Researcher: The target is the bacterial putative septation protein SpoVG: MEITEIKIYPINQDQLKAYVTITLDNCFVIRDLKIIQGDRRLFVAMPNKKDKKGIFRDIVHPINADTRNMIEQAVLTRYYAILTENPEELRAEAP

The starting minibinder is: DYEEDMKFKIPKGMSVDDAVERVYKYLENFMKKNGIKAAIVYVDQKSKDTLAVHIYVPLKALQ

Structure prediction before any mutation:
């Protein structure tokens, strides 16, 4: 399985830094991933849905930690590259 | 913000799906005891006998 495209949509709302869309093997799109600023690090939340007890459970997700780490690392690497190359572009898109 | 990584053993003979549901039940009770209104939780199989659990609680969910 290969991530063939990563699209990042910054929104600059507190801990929620961006929405993310990824394409797998040029043939399968997953939307609504999120980059979230955790207490000490950014992390990537998969598409999720809030249950009635307040838990946001993944509805599209890796089934093992290695795959989750691979997706997270690829997404965050792309995000940091965007921040490094175009920091003013991200600020200008925030009203 | 509150963020924690936990590990849970999968009992022998239990399906991964059943073990994951037990983890979610544990987390529901943990949230109730601690006044947590919402959390982002993900549960990954780390090995054949271990689930890795990550919980993130934004400060606004504690209030």
């Amino acid at each position: 399985m290969e991530i063939t495209e990563i699209k990042i949509y910054p929104i600059n709302q507190d801990q929620l830094k961006a929405y993310v869309t990824i394409t797998l093997d040029n043939c399968f799109v997953i939307r609504d991933l999120k980059i979230i600023q955790g207490d000490r690090r950014l992390f990537v939340a998969m598409p999720n849905k809030k249950d009635k007890k307040g838990i946001f459970r993944d509805i599209v997700h890796p089934i093992n930690a290695d795959t989750r780490n691979m997706i997270e690392q690829a997404v965050l690497t792309r995000y940091y590259a965007i921040l490094t190359e175009n920091p003013e572009e991200l600020r200008a898109e925030a009203p | 913000d509150y963020e924690e990584d936990m590990k849970f053993k999968i009992p022998k003979g239990m399906s991964v799906d059943d073990a994951v549901e037990r983890v979610y039940k544990y987390l529901e009770n943990f949230m109730k005891k601690n006044g947590i209104k919402a959390a982002i939780v993900y549960v990954d199989q780390k090995s054949k006998d271990t689930l890795a659990v990550h919980i993130y609680v934004p400060l606004k969910a504690l209030q």

Modeller: All structures and outcomes here are computed predictions, with none measured by experiment.

Researcher: What happens with Glu3 to Trp and Tyr42 to Leu in the binder?

Modeller: That mutant comes out behind in the prediction, so the start remains the parent sequence. Glu3, in the first strand, hydrogen-bonds to the backbone of target Asp39, while Tyr42, in the second, rests against target Phe43 and Arg68. The mutant has no reliable pose, and neither substitution can be singled out.

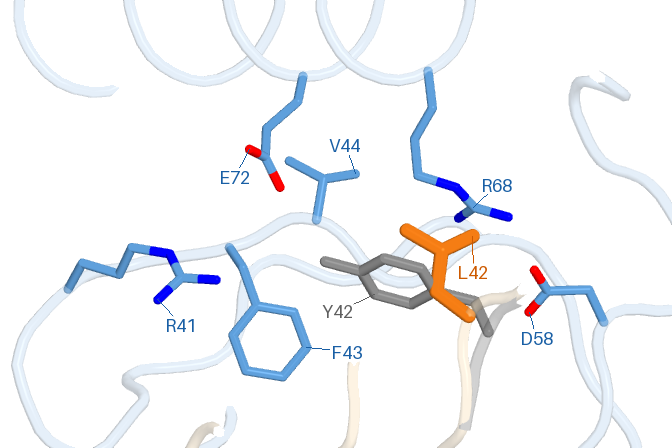
Tyr42 to Leu is overlaid on the parent pose near target Phe43 and Arg68, with the old side chain gray, the new orange and target residues blue. The close-ups each come from a single predicted structure, whose polar contacts are dashed; the text counts only contacts that most of the models share.

Researcher: And Leu59 to Pro, in a binder loop?

Modeller: It is predicted to improve binding and is carried forward. Leucine makes no consistent contact, whereas proline lies against target Gln15, Leu16 and Ile36. Binder Pro58 and Leu62 also gain contacts, so the rigid ring may hold the loop toward the target.

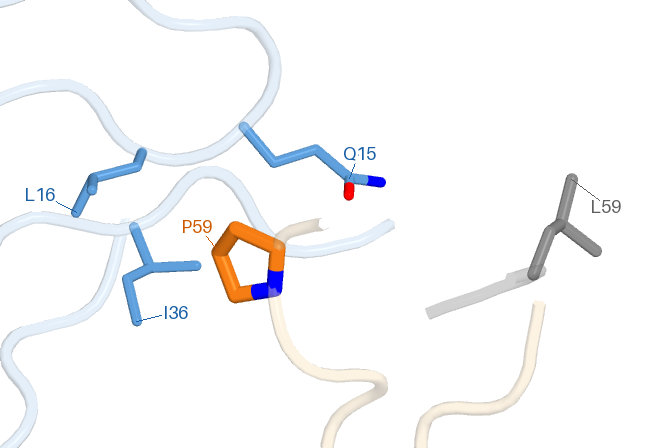
Leu59 to Pro is shown in the new pose beside target Gln15, Leu16 and Ile36.

Researcher: What about Asp1 to Tyr, at the binder's amino terminus?

Modeller: The prediction puts it behind the parent sequence. Aspartate only grazes target Asp39, while tyrosine packs against it and forms a hydrogen bond. However, binder Pro58 and Pro59 lose contacts, which may outweigh the local gain.

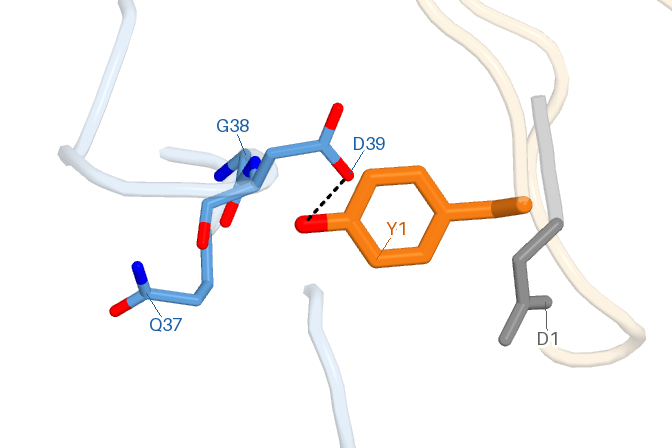
Asp1 to Tyr appears with target Gln37, Gly38 and Asp39.

Researcher: How does Glu28 to Lys fare, in the binder's helix?

Modeller: It is predicted to impair binding severely. Glutamate, though close to target Asp51, touches target Lys53 and forms a salt bridge with Arg57. The mutant cannot be placed confidently, but lysine plausibly repels those positive neighbours.

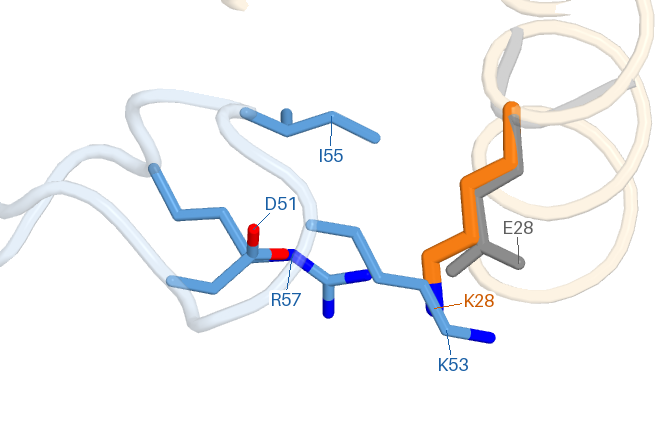
Glu28 to Lys is drawn among target Asp51, Lys53 and Arg57.

Researcher: And Val41 to Trp, in the second strand?

Modeller: This falls far behind in the prediction. Valine sits against target Ile55 while its backbone pairs with target Phe56. No dependable pose emerges, though a bulky ring could keep the strands from pairing.

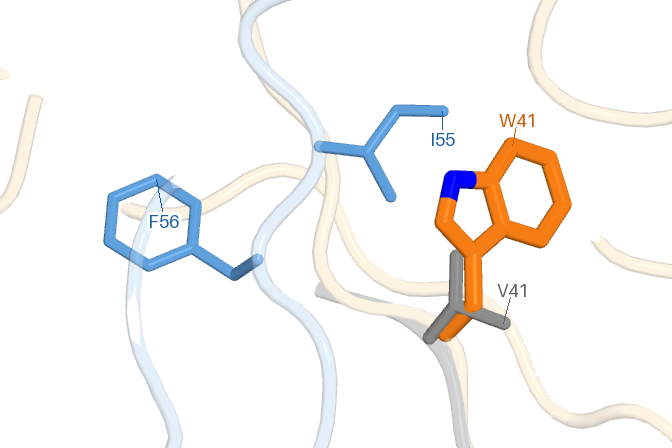
Val41 to Trp is shown beside target Ile55 and Phe56.

Researcher: What about Glu21 to Arg with Gln45 to Ser?

Modeller: Together they are predicted to impair binding greatly. Helical Glu21 forms a salt bridge with target Arg57, while Gln45, in the second strand, only brushes target Ile63, Asn64 and Ala65. Charge reversal is a likely cause, but the pose is uncertain and neither substitution is isolated.

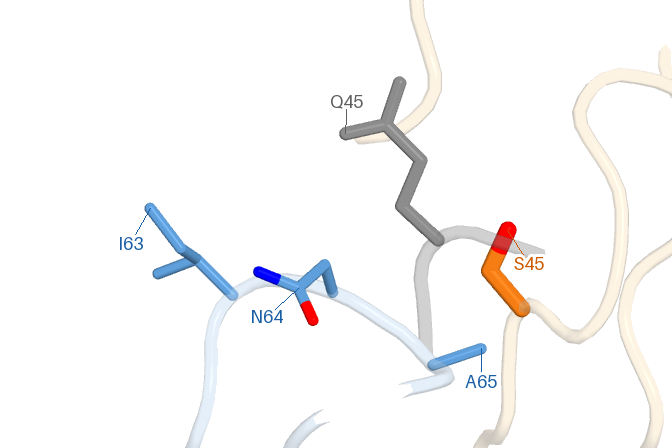
Gln45 to Ser appears with target Ile63, Asn64 and Ala65.

Researcher: What does Tyr42 to Gln do?

Modeller: It comes out ahead in the prediction and joins the parent sequence. Glutamine gives up tyrosine's packing against target Phe43, keeps the Arg68 contact and hydrogen-bonds to the backbone of target Val44. Binder His54 now meets target Phe43. A flexible amide seems to suit this accessible stretch of backbone.

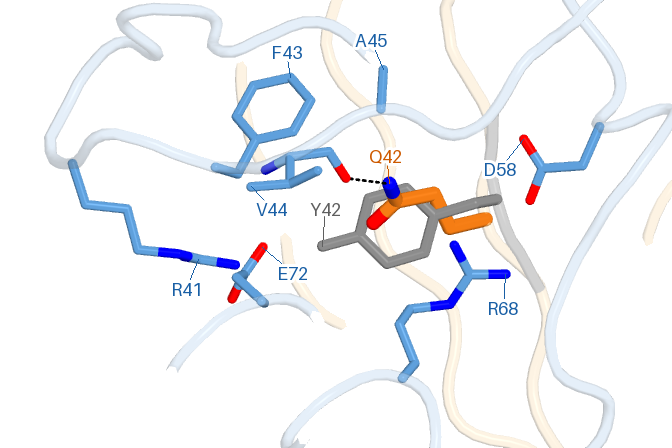
Tyr42 to Gln is drawn near target Phe43, Val44 and Arg68.

Researcher: And Asp1 to Gly with Asp44 to Glu?

Modeller: The pair is predicted to improve binding, and both are kept. Glycine removes a negative charge near target Asp39, to which the backbone of binder Tyr2 now hydrogen-bonds. In the second strand, Glu44 retains the salt bridge with target Arg68 and also reaches Pro62 and Ile63, despite approaching target Asp58. Either reduced repulsion at the terminus or the longer reach could be responsible.

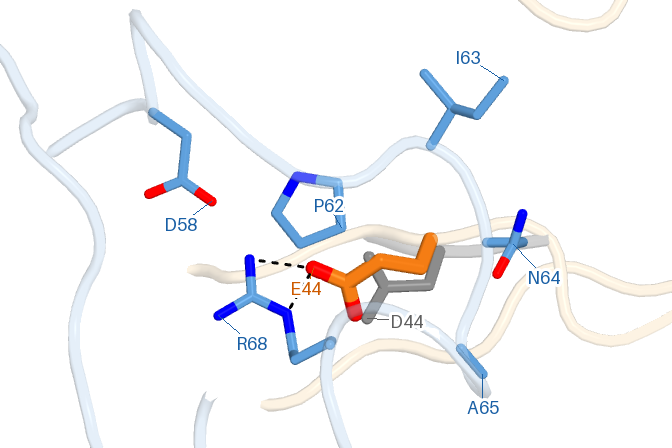
Asp44 to Glu is shown with target Asp58, Pro62, Ile63 and Arg68.

Researcher: How about Glu3 to Tyr?

Modeller: That mutant lands far behind in the prediction. Glutamate hydrogen-bonds to the backbone of target Asp39 and Arg40. Tyrosine packs against target Gly38, Asp39 and Phe43 without those bonds, and binder Asp5 loses its salt bridge with target Arg41. Glu3 probably anchors the first strand to this loop.

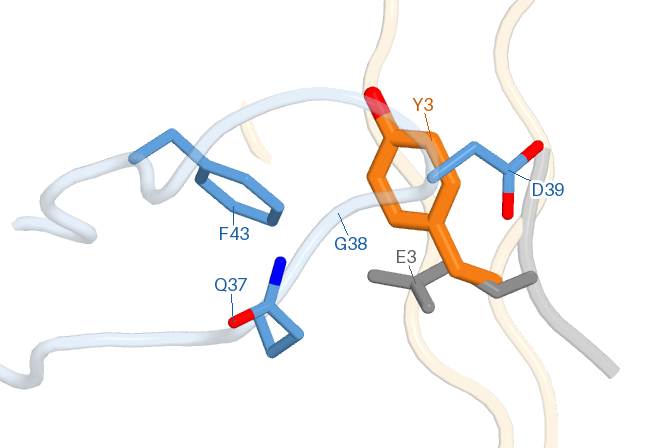
Glu3 to Tyr is shown in the new pose near target Gly38, Asp39 and Phe43.

Researcher: And Val41 to Tyr?

Modeller: It is predicted to impair binding sharply, leaving no trustworthy pose. As with tryptophan, the space that valine occupies beside target Ile55 seems too tight for a large aromatic ring.

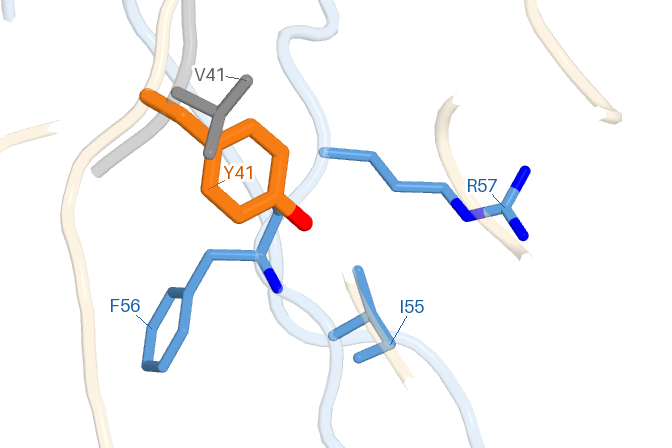
Val41 to Tyr appears beside target Ile55, Phe56 and Arg57.

Researcher: What if Glu3 to Tyr comes with Tyr24 to Phe?

Modeller: The prediction places this far behind the parent sequence. Helical Tyr24 normally lies against target Ile55 and Arg57, but the mutant's contacts are uncertain. Since Glu3 to Tyr is very costly alone, this says little about losing the Tyr24 hydroxyl.

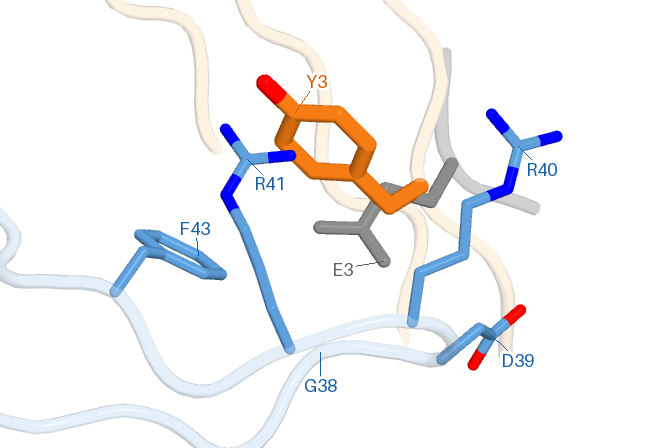
Glu3 to Tyr is overlaid on the parent pose near target Asp39, Arg40 and Arg41.

Researcher: And Met31 to Thr with Glu44 to His?

Modeller: These are predicted to impair binding. Methionine reaches from the helix to target Gly54 and Ile55, whereas the shorter threonine just skims Lys53. Histidine still touches target Ala65 and Arg68 but lacks glutamate's salt bridge. Either loss could matter.

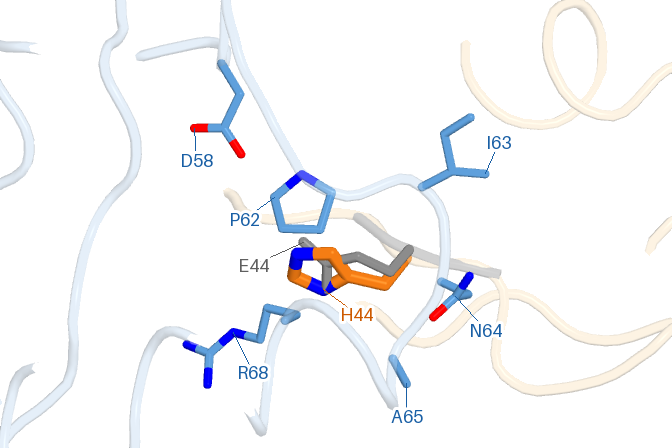
Glu44 to His is drawn with target Ile63, Ala65 and Arg68.

Researcher: What about Ala39 to Met, in the second strand?

Modeller: Predicted binding is essentially unchanged, and the parent sequence keeps alanine. Both residues make backbone hydrogen bonds with target Gly54 and Phe56, which presumably explains why the longer side chain adds little.

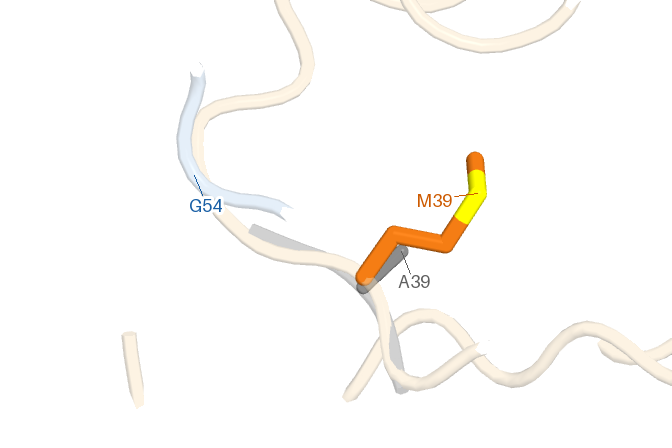
Ala39 to Met is shown beside target Gly54.

Researcher: And Tyr24 to Phe with Ala39 to Lys?

Modeller: This mutant comes out far behind in the prediction. Without a credible pose, the fate of the ring's packing and the strand pairing is unknown. The missing hydroxyl, an added positive charge near a basic stretch of the target, or both might be responsible.

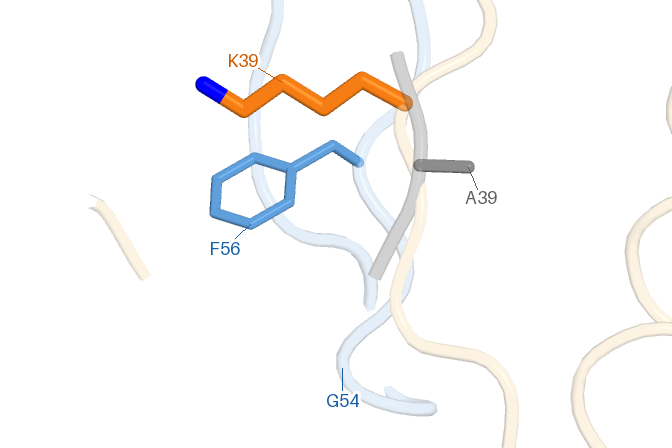
Ala39 to Lys appears with target Gly54 and Phe56.

Researcher: How do Tyr24 to Trp and Ala39 to Leu fare together?

Modeller: They are predicted to impair binding. Tryptophan still covers target Ile55 and Arg57, and leucine keeps the backbone pairing, but binder Glu21 loses its salt bridge with target Arg57. The larger ring may disturb that arrangement, although leucine could contribute.

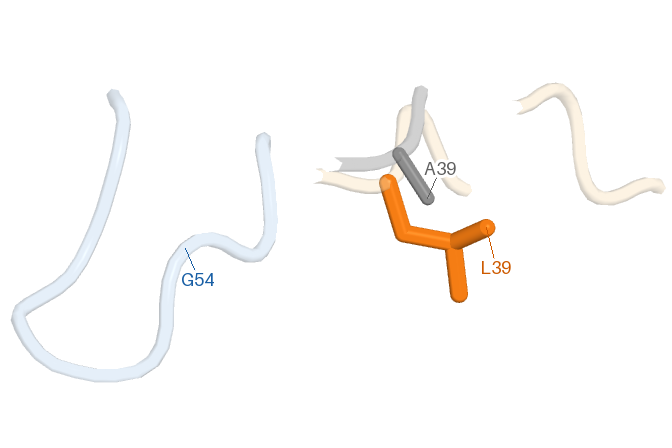
Ala39 to Leu is drawn next to target Gly54.

Researcher: What about Glu28 to Lys with Glu44 to Arg?

Modeller: In the prediction, that combination trails far behind. Position 28 touches target Lys53 either way, but Arg44 replaces the salt bridge to target Arg68 with a meeting of like charges. Repulsion probably contributes, though Glu28 to Lys is already very costly alone in an earlier parent sequence.

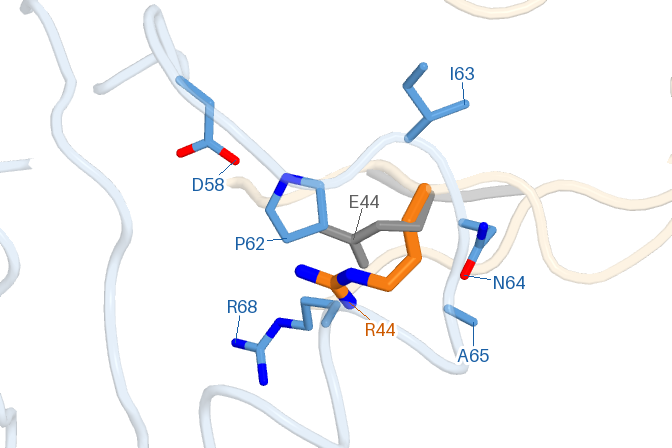
Glu44 to Arg is shown near target Asp58, Asn64 and Arg68.

Researcher: And Tyr24 to Pro with Met31 to Tyr?

Modeller: They are predicted to impair binding heavily. Both original residues contact target Ile55, and the mutant has no convincing placement. Proline may break the helix, but its effect cannot be separated from tyrosine's.

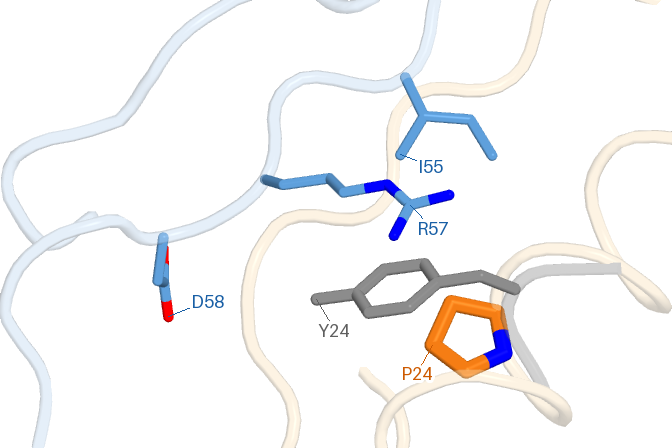
Tyr24 to Pro is overlaid on the parent pose beside target Ile55, Arg57 and Asp58.

Researcher: What does Leu27 to Phe do, in the helix?

Modeller: It comes out ahead in the prediction and is kept. Both side chains only graze target Ile55, so direct contact does not explain the result. Elsewhere, binder Ile40 now meets target Phe43 and binder Leu62 meets target Asp14, perhaps through a shift in the binder's own packing.

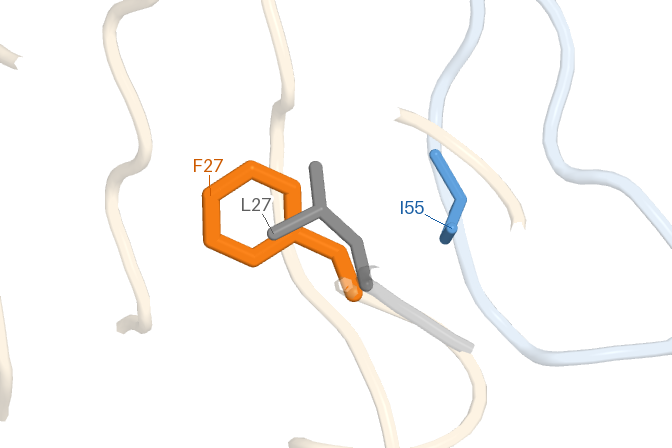
Leu27 to Phe appears beside target Ile55.

Researcher: Which design is best overall?

Modeller: That last mutant, which is far ahead of the start in the prediction. It carries Asp1 to Gly, Leu27 to Phe, Tyr42 to Gln, Asp44 to Glu and Leu59 to Pro: GYEEDMKFKIPKGMSVDDAVERVYKYFENFMKKNGIKAAIVQVEQKSKDTLAVHIYVPPKALQ

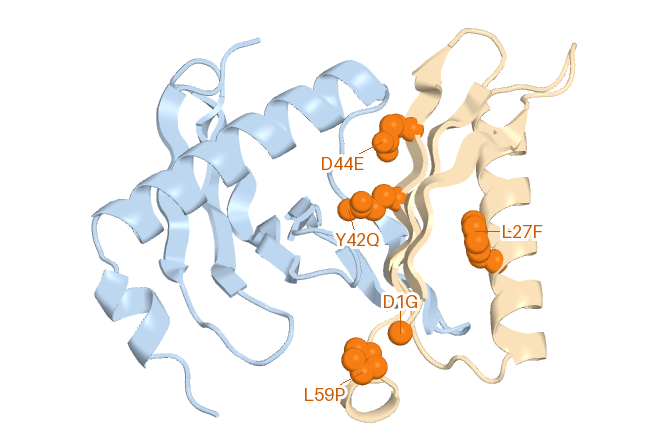
The final complex shows the target in pale blue and the binder in pale orange, with side chains that differ from the start as orange spheres.

Researcher: What does this target want from a binder?

Modeller: The predictions favor a strand that pairs with target Gly54 and Phe56 through binder positions 39 and 41, with compact valine at 41 and alanine or methionine at 39. Further along, they favor glutamine at 42 to reach the backbone of target Val44, and glutamate at 44 for target Arg68.

On the binder's helix, they favor Tyr24 and Met31 around target Ile55, phenylalanine at 27, and glutamates at 21 and 28 facing target Arg57. Binder Glu3 hydrogen-bonds to the backbone of target Asp39 and Arg40, while binder Glu4 and Asp5 form salt bridges with target Arg40 and Arg41. Proline is preferred in the loop at 59.

They disfavor large aromatics at 41, tyrosine at 1 or 3, and positive side chains facing the target's arginines. Replacing Tyr24 also looks risky, though that evidence comes only from combined substitutions.